# Changing a nanobody against a UspA family protein

The target was a nucleotide-binding universal stress UspA family protein from Actinophytocola.

Target sequence: MRDYEVGKDGLAVIVVGVDGTPRALHAAAWASGLARRERARLVFVYVEPITSPAYWSPFGMATAAEAANELVAELRRTVADYLGSMGVQWELVHHRGDPAHGLEKVAEELHADCIVVGRGGGGVAKFLINDARRPVVVVP

Starting nanobody, numbered sequentially along the chain: QVQLVESGGGLVRTGGSLRLSCAASGSITRFFQMKWYRQAPGLQREWIATIFYMLPNQYASSVEGRFTGSRENEETVYLYLNNLEPEDTAVYYCEVYSVREERAYWGQGTQVTVSS

All structures and effects described here were predicted by computation, not measured.

## T to S at position 29, R to Y at position 30

Due to these two CDR1 changes, the predicted interaction was reinforced. Neither original residue had touched the target consistently. Now S29 hydrogen-bonded to target E70, and the Y30 ring lay against target E70, L71 and E74. A flat ring can cover both a leucine and the nonpolar stems of glutamates, which may have helped, although the changes were not tested separately. This design became the baseline.

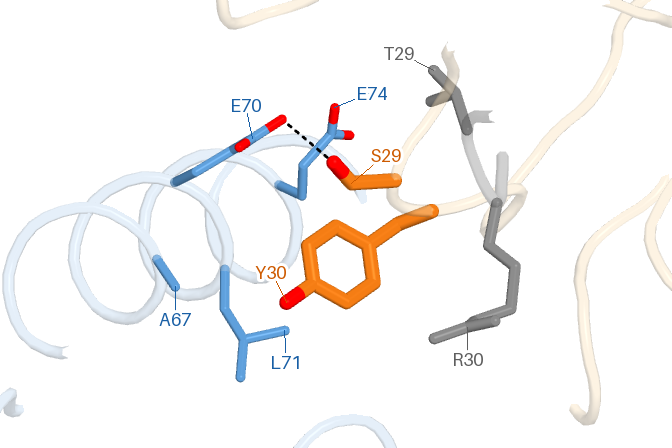
R to Y at 30 and T to S at 29 near target A67, E70, L71 and E74, with old side chains gray, new ones orange and target residues blue. Throughout, dashed lines are the polar contacts of just the one model drawn; the text follows the consensus of the predictions, so the two can differ.

## M to G at position 54

With glycine at this CDR2 position, the binder's predicted affinity rose. M54 had rested on target P22 and L25, whereas G54 formed a backbone-to-backbone hydrogen bond with target H26. Binder L55 gained contact with target L25 and binder P56 with target A29, while F32, F52 and Y53 gave up some packing. Glycine's small size and flexibility probably let the loop settle closer to the helix. The change was carried forward.

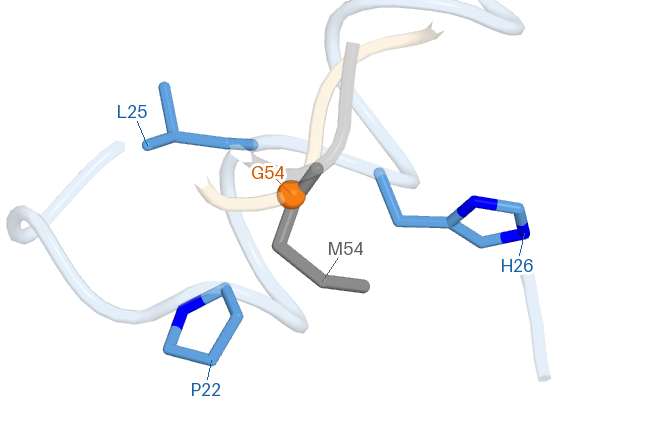
M to G at 54 beside target P22, L25 and H26.

## F to Y at position 52

Given tyrosine at this CDR2 position, the modelled complex was about as stable as before. The ring kept phenylalanine's packing on target T78 and Y82 and added a hydrogen bond to the Y82 backbone. That bond may only have repaid the cost of taking a hydroxyl out of water. The baseline kept F52.

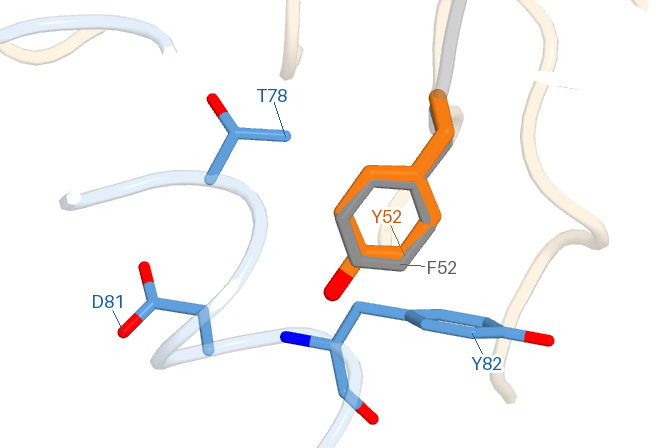
F to Y at 52 beside target T78, D81 and Y82.

## Y to S at position 53

This CDR2 change left the predicted interaction essentially undisturbed. Y53 had leaned on target P22, while serine only grazed P22 and L25. Binder G54 also lost its bond to target H26, and binder V99 its contact with target A73. The ring was apparently dispensable, but removing it offered no advantage, so Y53 stayed.

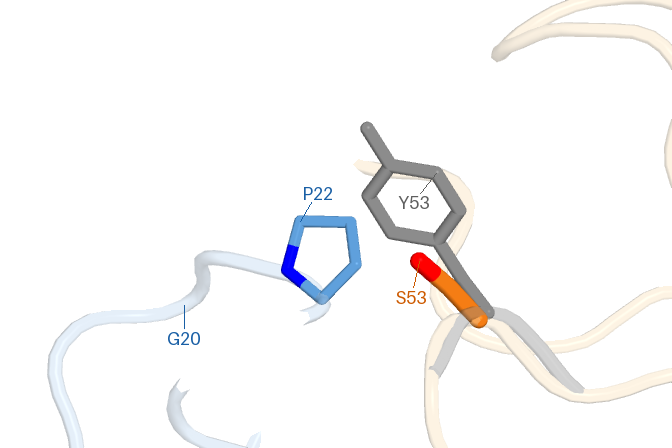
Y to S at 53 near target G20 and P22.

## L to G at position 55

With glycine here in CDR2, predicted affinity fell sharply. Leucine had filled a hydrophobic patch formed by target L25, A29 and Y82, and glycine merely brushed A29. Binder F32 and Y53 picked up contact with target L25, but this did not compensate. Leaving the patch unfilled was the likely cost, and the baseline kept L55.

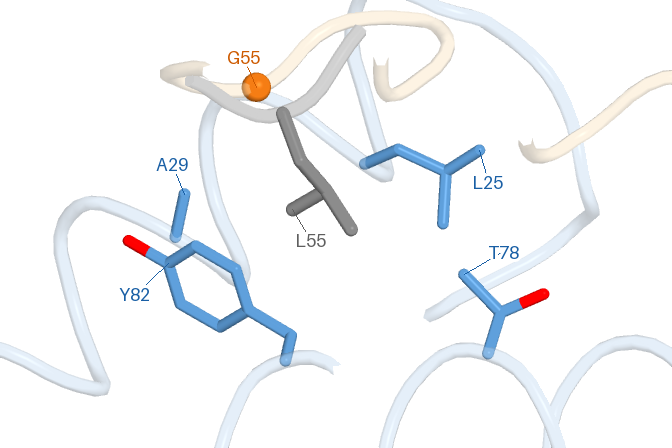
L to G at 55 among target L25, A29, T78 and Y82.

## S to R at position 29, Y to R at position 53, L to E at position 55

Once the binder acquired these changes, the modelled complex was far less stable. The old residues had supplied a hydrogen bond to target E70 and packing on target P22, L25, A29 and Y82. No reliable pose emerged, so new contacts could not be read. Putting charges against nonpolar surface, particularly at 55, was a plausible cause. All three changes were dropped.

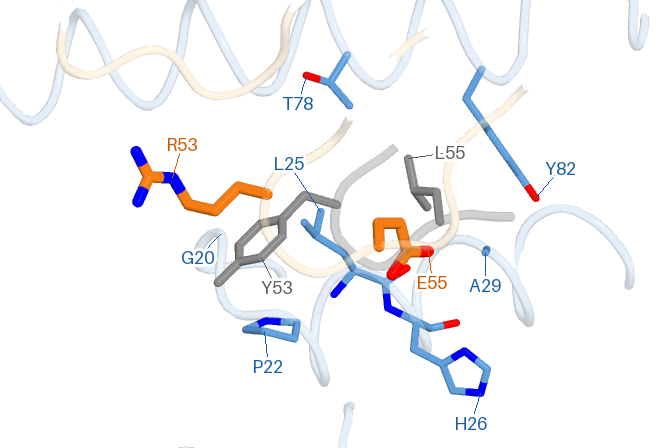
L to E at 55 and Y to R at 53 near target G20, P22, L25, H26, A29, T78 and Y82.

## K to W at position 35, V to K at position 99

Due to this pair, the predicted interaction was severely undermined. Binder K35 had formed a salt bridge with target D81, despite sitting near the positive target R77. Tryptophan packed on R77 but could not replace the bridge. In CDR3, V99 had covered target A73, E74 and R77, whereas lysine made only a backbone hydrogen bond to E74. Either loss could have been responsible, and the baseline was retained.

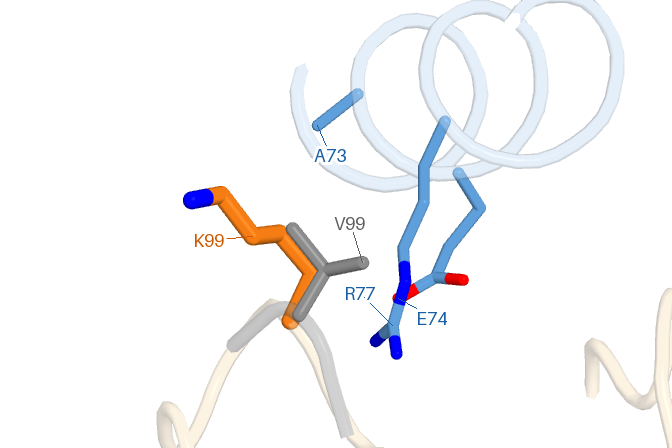
V to K at 99 beside target A73, E74 and R77.

## S to N at position 29, L to Y at position 55

With these changes, predicted affinity dropped steeply. N29 preserved serine's hydrogen bond to target E70 and added packing there. Y55 still touched target A29 and Y82 but traded L25 for A28, and binder G54 lost its bond to target H26. The bulky ring may have displaced CDR2, though asparagine could not be excluded as a cause. Neither change was kept.

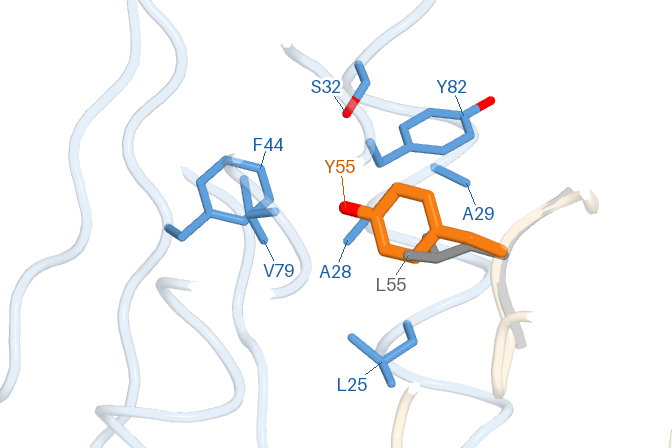
L to Y at 55 among target L25, A28, A29, S32, F44, V79 and Y82.

## F to L at position 52

Given leucine at 52, the modelled complex was much less stable. Leucine reached target Y82 but lost phenylalanine's contact with T78. Binder K35 also lost its salt bridge to target D81, and binder Q58 its hydrogen bond and packing with target Y82. Since tyrosine had been tolerated, an aromatic ring seemed necessary to support these neighbouring contacts. F52 remained.

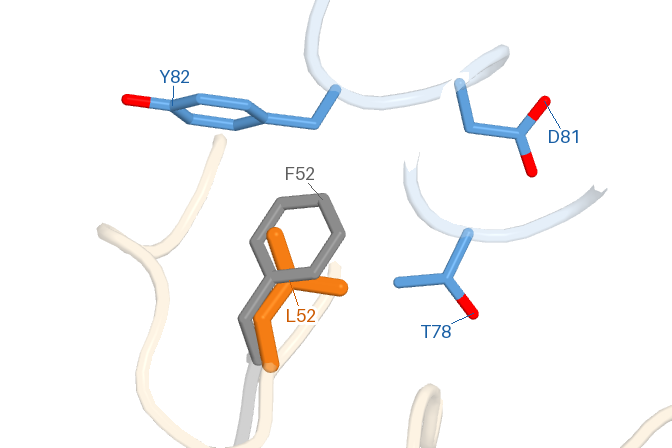
F to L at 52 beside target T78, D81 and Y82.

## F to Y at position 52, L to M at position 55

These changes left the predicted interaction much as it was. Y52 again kept the ring's packing and bonded to the backbone of target Y82. Methionine covered target L25, A29 and Y82 just as leucine had, suggesting that a flexible nonpolar chain of similar size also fitted the patch. The baseline did not change.

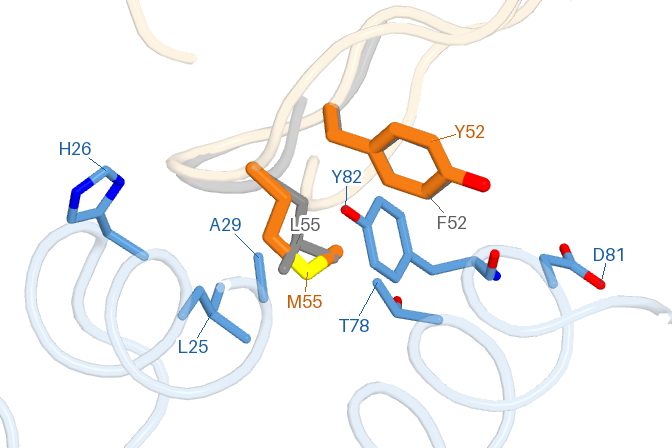
L to M at 55 and F to Y at 52 near target L25, H26, A29, T78, D81 and Y82.

## S to A at position 29, Y to L at position 53, L to M at position 55

With this combination, predicted affinity rose. Alanine gave up serine's hydrogen bond to target E70, so that bond was evidently not essential. L53 touched target L25 as well as P22, extending tyrosine's nonpolar coverage, and M55 preserved leucine's contacts. Binder G54 gained a further backbone hydrogen bond to target H26. A snugger CDR2 could explain the gain, but no single change could be credited. All three entered the baseline.

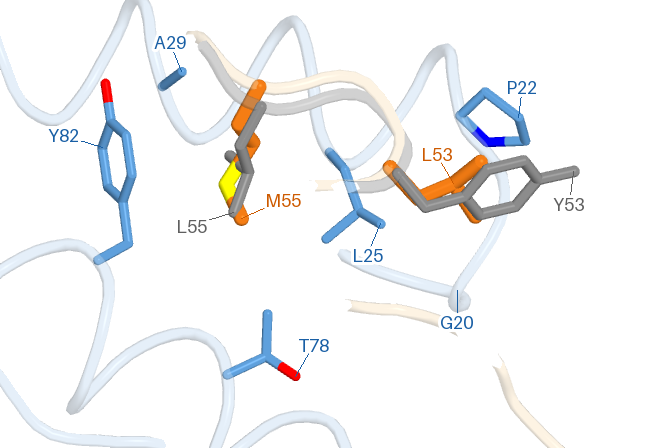
L to M at 55 and Y to L at 53 near target G20, P22, L25, A29, T78 and Y82.

## F to S at position 32, V to E at position 99, R to P at position 100

Once the binder carried these changes, the modelled complex was less stable. In CDR1, F32 had spanned target G20, L71, E74, L75 and T78, whereas serine reached only E74 and T78, hydrogen-bonding to both. E99 formed a salt bridge with target R77 in place of valine's packing there, and P100 touched target E70 as arginine had. The new polar contacts probably failed to make up for the lost ring. The design was set aside.

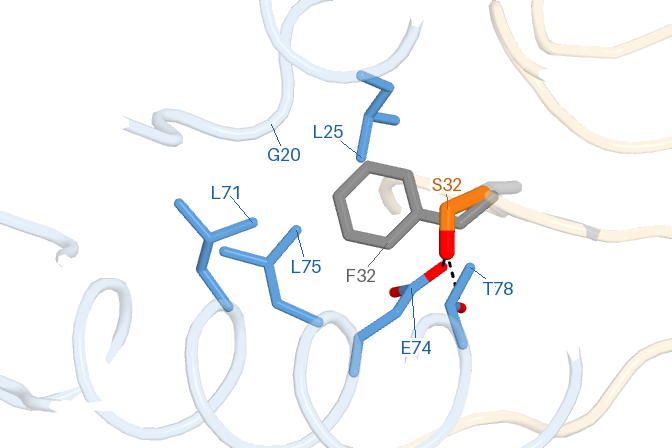
F to S at 32 among target G20, L25, L71, E74, L75 and T78.

## F to S at position 52, S to F at position 98, V to P at position 99

Due to these changes, the predicted interaction was greatly undermined. F52 had packed on target T78, D81 and Y82, V99 on target A73, E74 and R77, and S98 had only skimmed E74. The new design had no dependable pose. Losing the ring at 52 was one likely cause, and proline may also have distorted CDR3. The baseline stood.

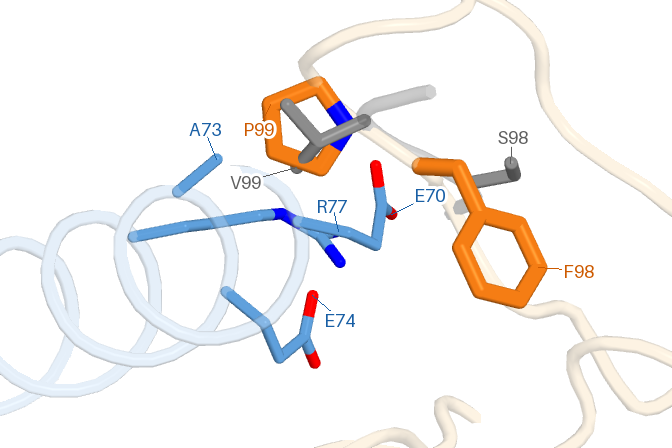
V to P at 99 and S to F at 98 near target E70, A73, E74 and R77.

## Y to L at position 30, F to I at position 52

With these replacements, predicted affinity fell a long way. L30 scarcely reached target E70, L71 and E74, where tyrosine had packed. I52 likewise only grazed target T78 and Y82 and lost phenylalanine's contact with D81. Hydrophobicity apparently could not substitute for a ring's shape and reach, though the share of each change was unknown. Both rings were kept.

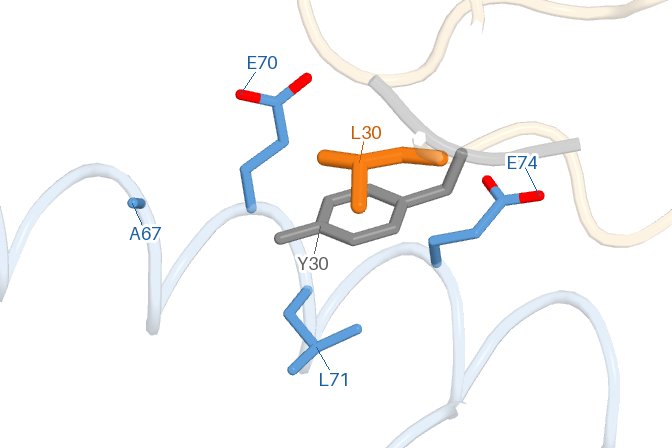
Y to L at 30 beside target A67, E70, L71 and E74.

## Q to Y at position 33, Y to K at position 97, S to K at position 98

Given these changes, the modelled complex was less stable. Y33 retained glutamine's contacts with target D81 and added packing on R77 and T78. K98 turned a glancing contact with target E74 into a salt bridge. However, K97 hardly touched target R77, on which tyrosine had rested. Replacing that ring with a like charge may have outweighed the additions. None was adopted.

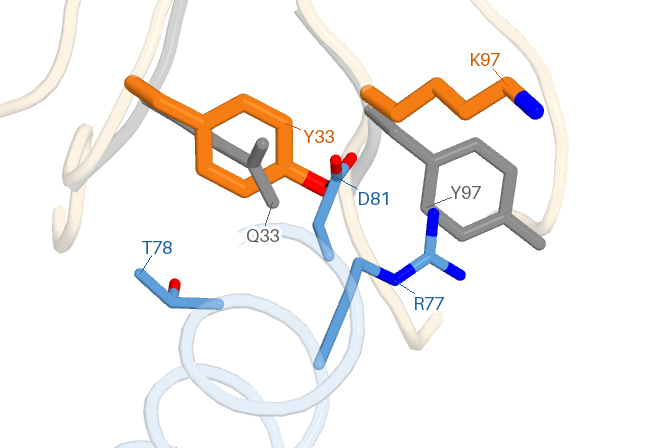
Q to Y at 33 and Y to K at 97 near target R77, T78 and D81.

## F to P at position 52, L to S at position 53, Y to H at position 97

Due to this combination, the predicted interaction was badly weakened. Proline held none of phenylalanine's contacts with target T78, D81 and Y82, and serine only brushed target P22 and L25, which leucine had covered. H97 still packed on target R77. Serine at 53 had been tolerated earlier, so position 52 was the likeliest cause. The baseline was unchanged.

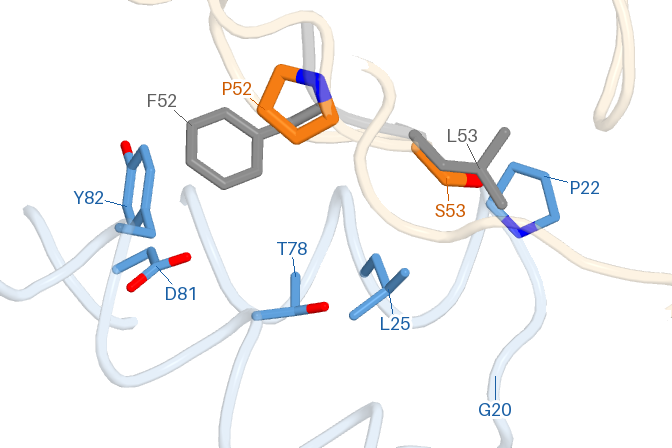
L to S at 53 and F to P at 52 near target G20, P22, L25, T78, D81 and Y82.

## The final design

The best design carried A29, Y30, L53, G54 and M55. It had a confidently modelled interface and was predicted to bind far better than the starting nanobody.

Final sequence: QVQLVESGGGLVRTGGSLRLSCAASGSIAYFFQMKWYRQAPGLQREWIATIFLGMPNQYASSVEGRFTGSRENEETVYLYLNNLEPEDTAVYYCEVYSVREERAYWGQGTQVTVSS

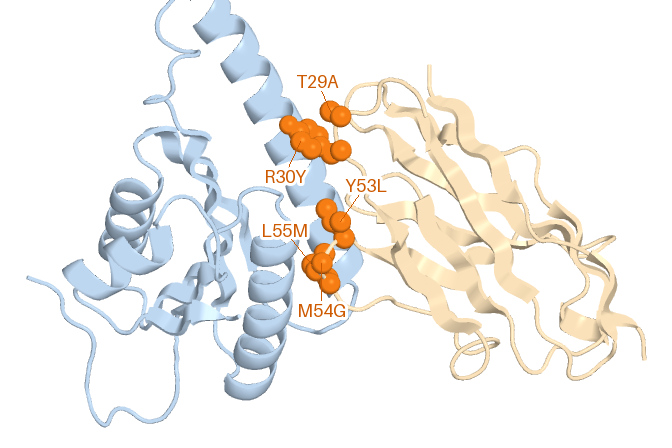
The final complex, with the target pale blue, the binder pale orange and side chains that differ from the start as orange spheres.

## What this target wants from a binder

The predictions favored shape-matched packing on the target's helices. The clearest evidence came from binder CDR2: an aromatic F or Y at 52 against target T78 and Y82, glycine at 54 beside target H26, and L or M at 55 on target L25, A29 and Y82. Binder positions 29 and 53 were more forgiving.

Combined changes suggested keeping binder Y30 and F32 over target L71 and E74, K35 paired with target D81, and Y97 and V99 against target R77. Binder Q33 and Q58 supplied hydrogen bonds to target D81 and Y82, respectively.

The predictions argued against nonaromatic residues at binder position 52 and glycine at 55, and less certainly against a charge or bulky ring at 55. They gave no support to trading well-packed side chains for extra hydrogen bonds or salt bridges.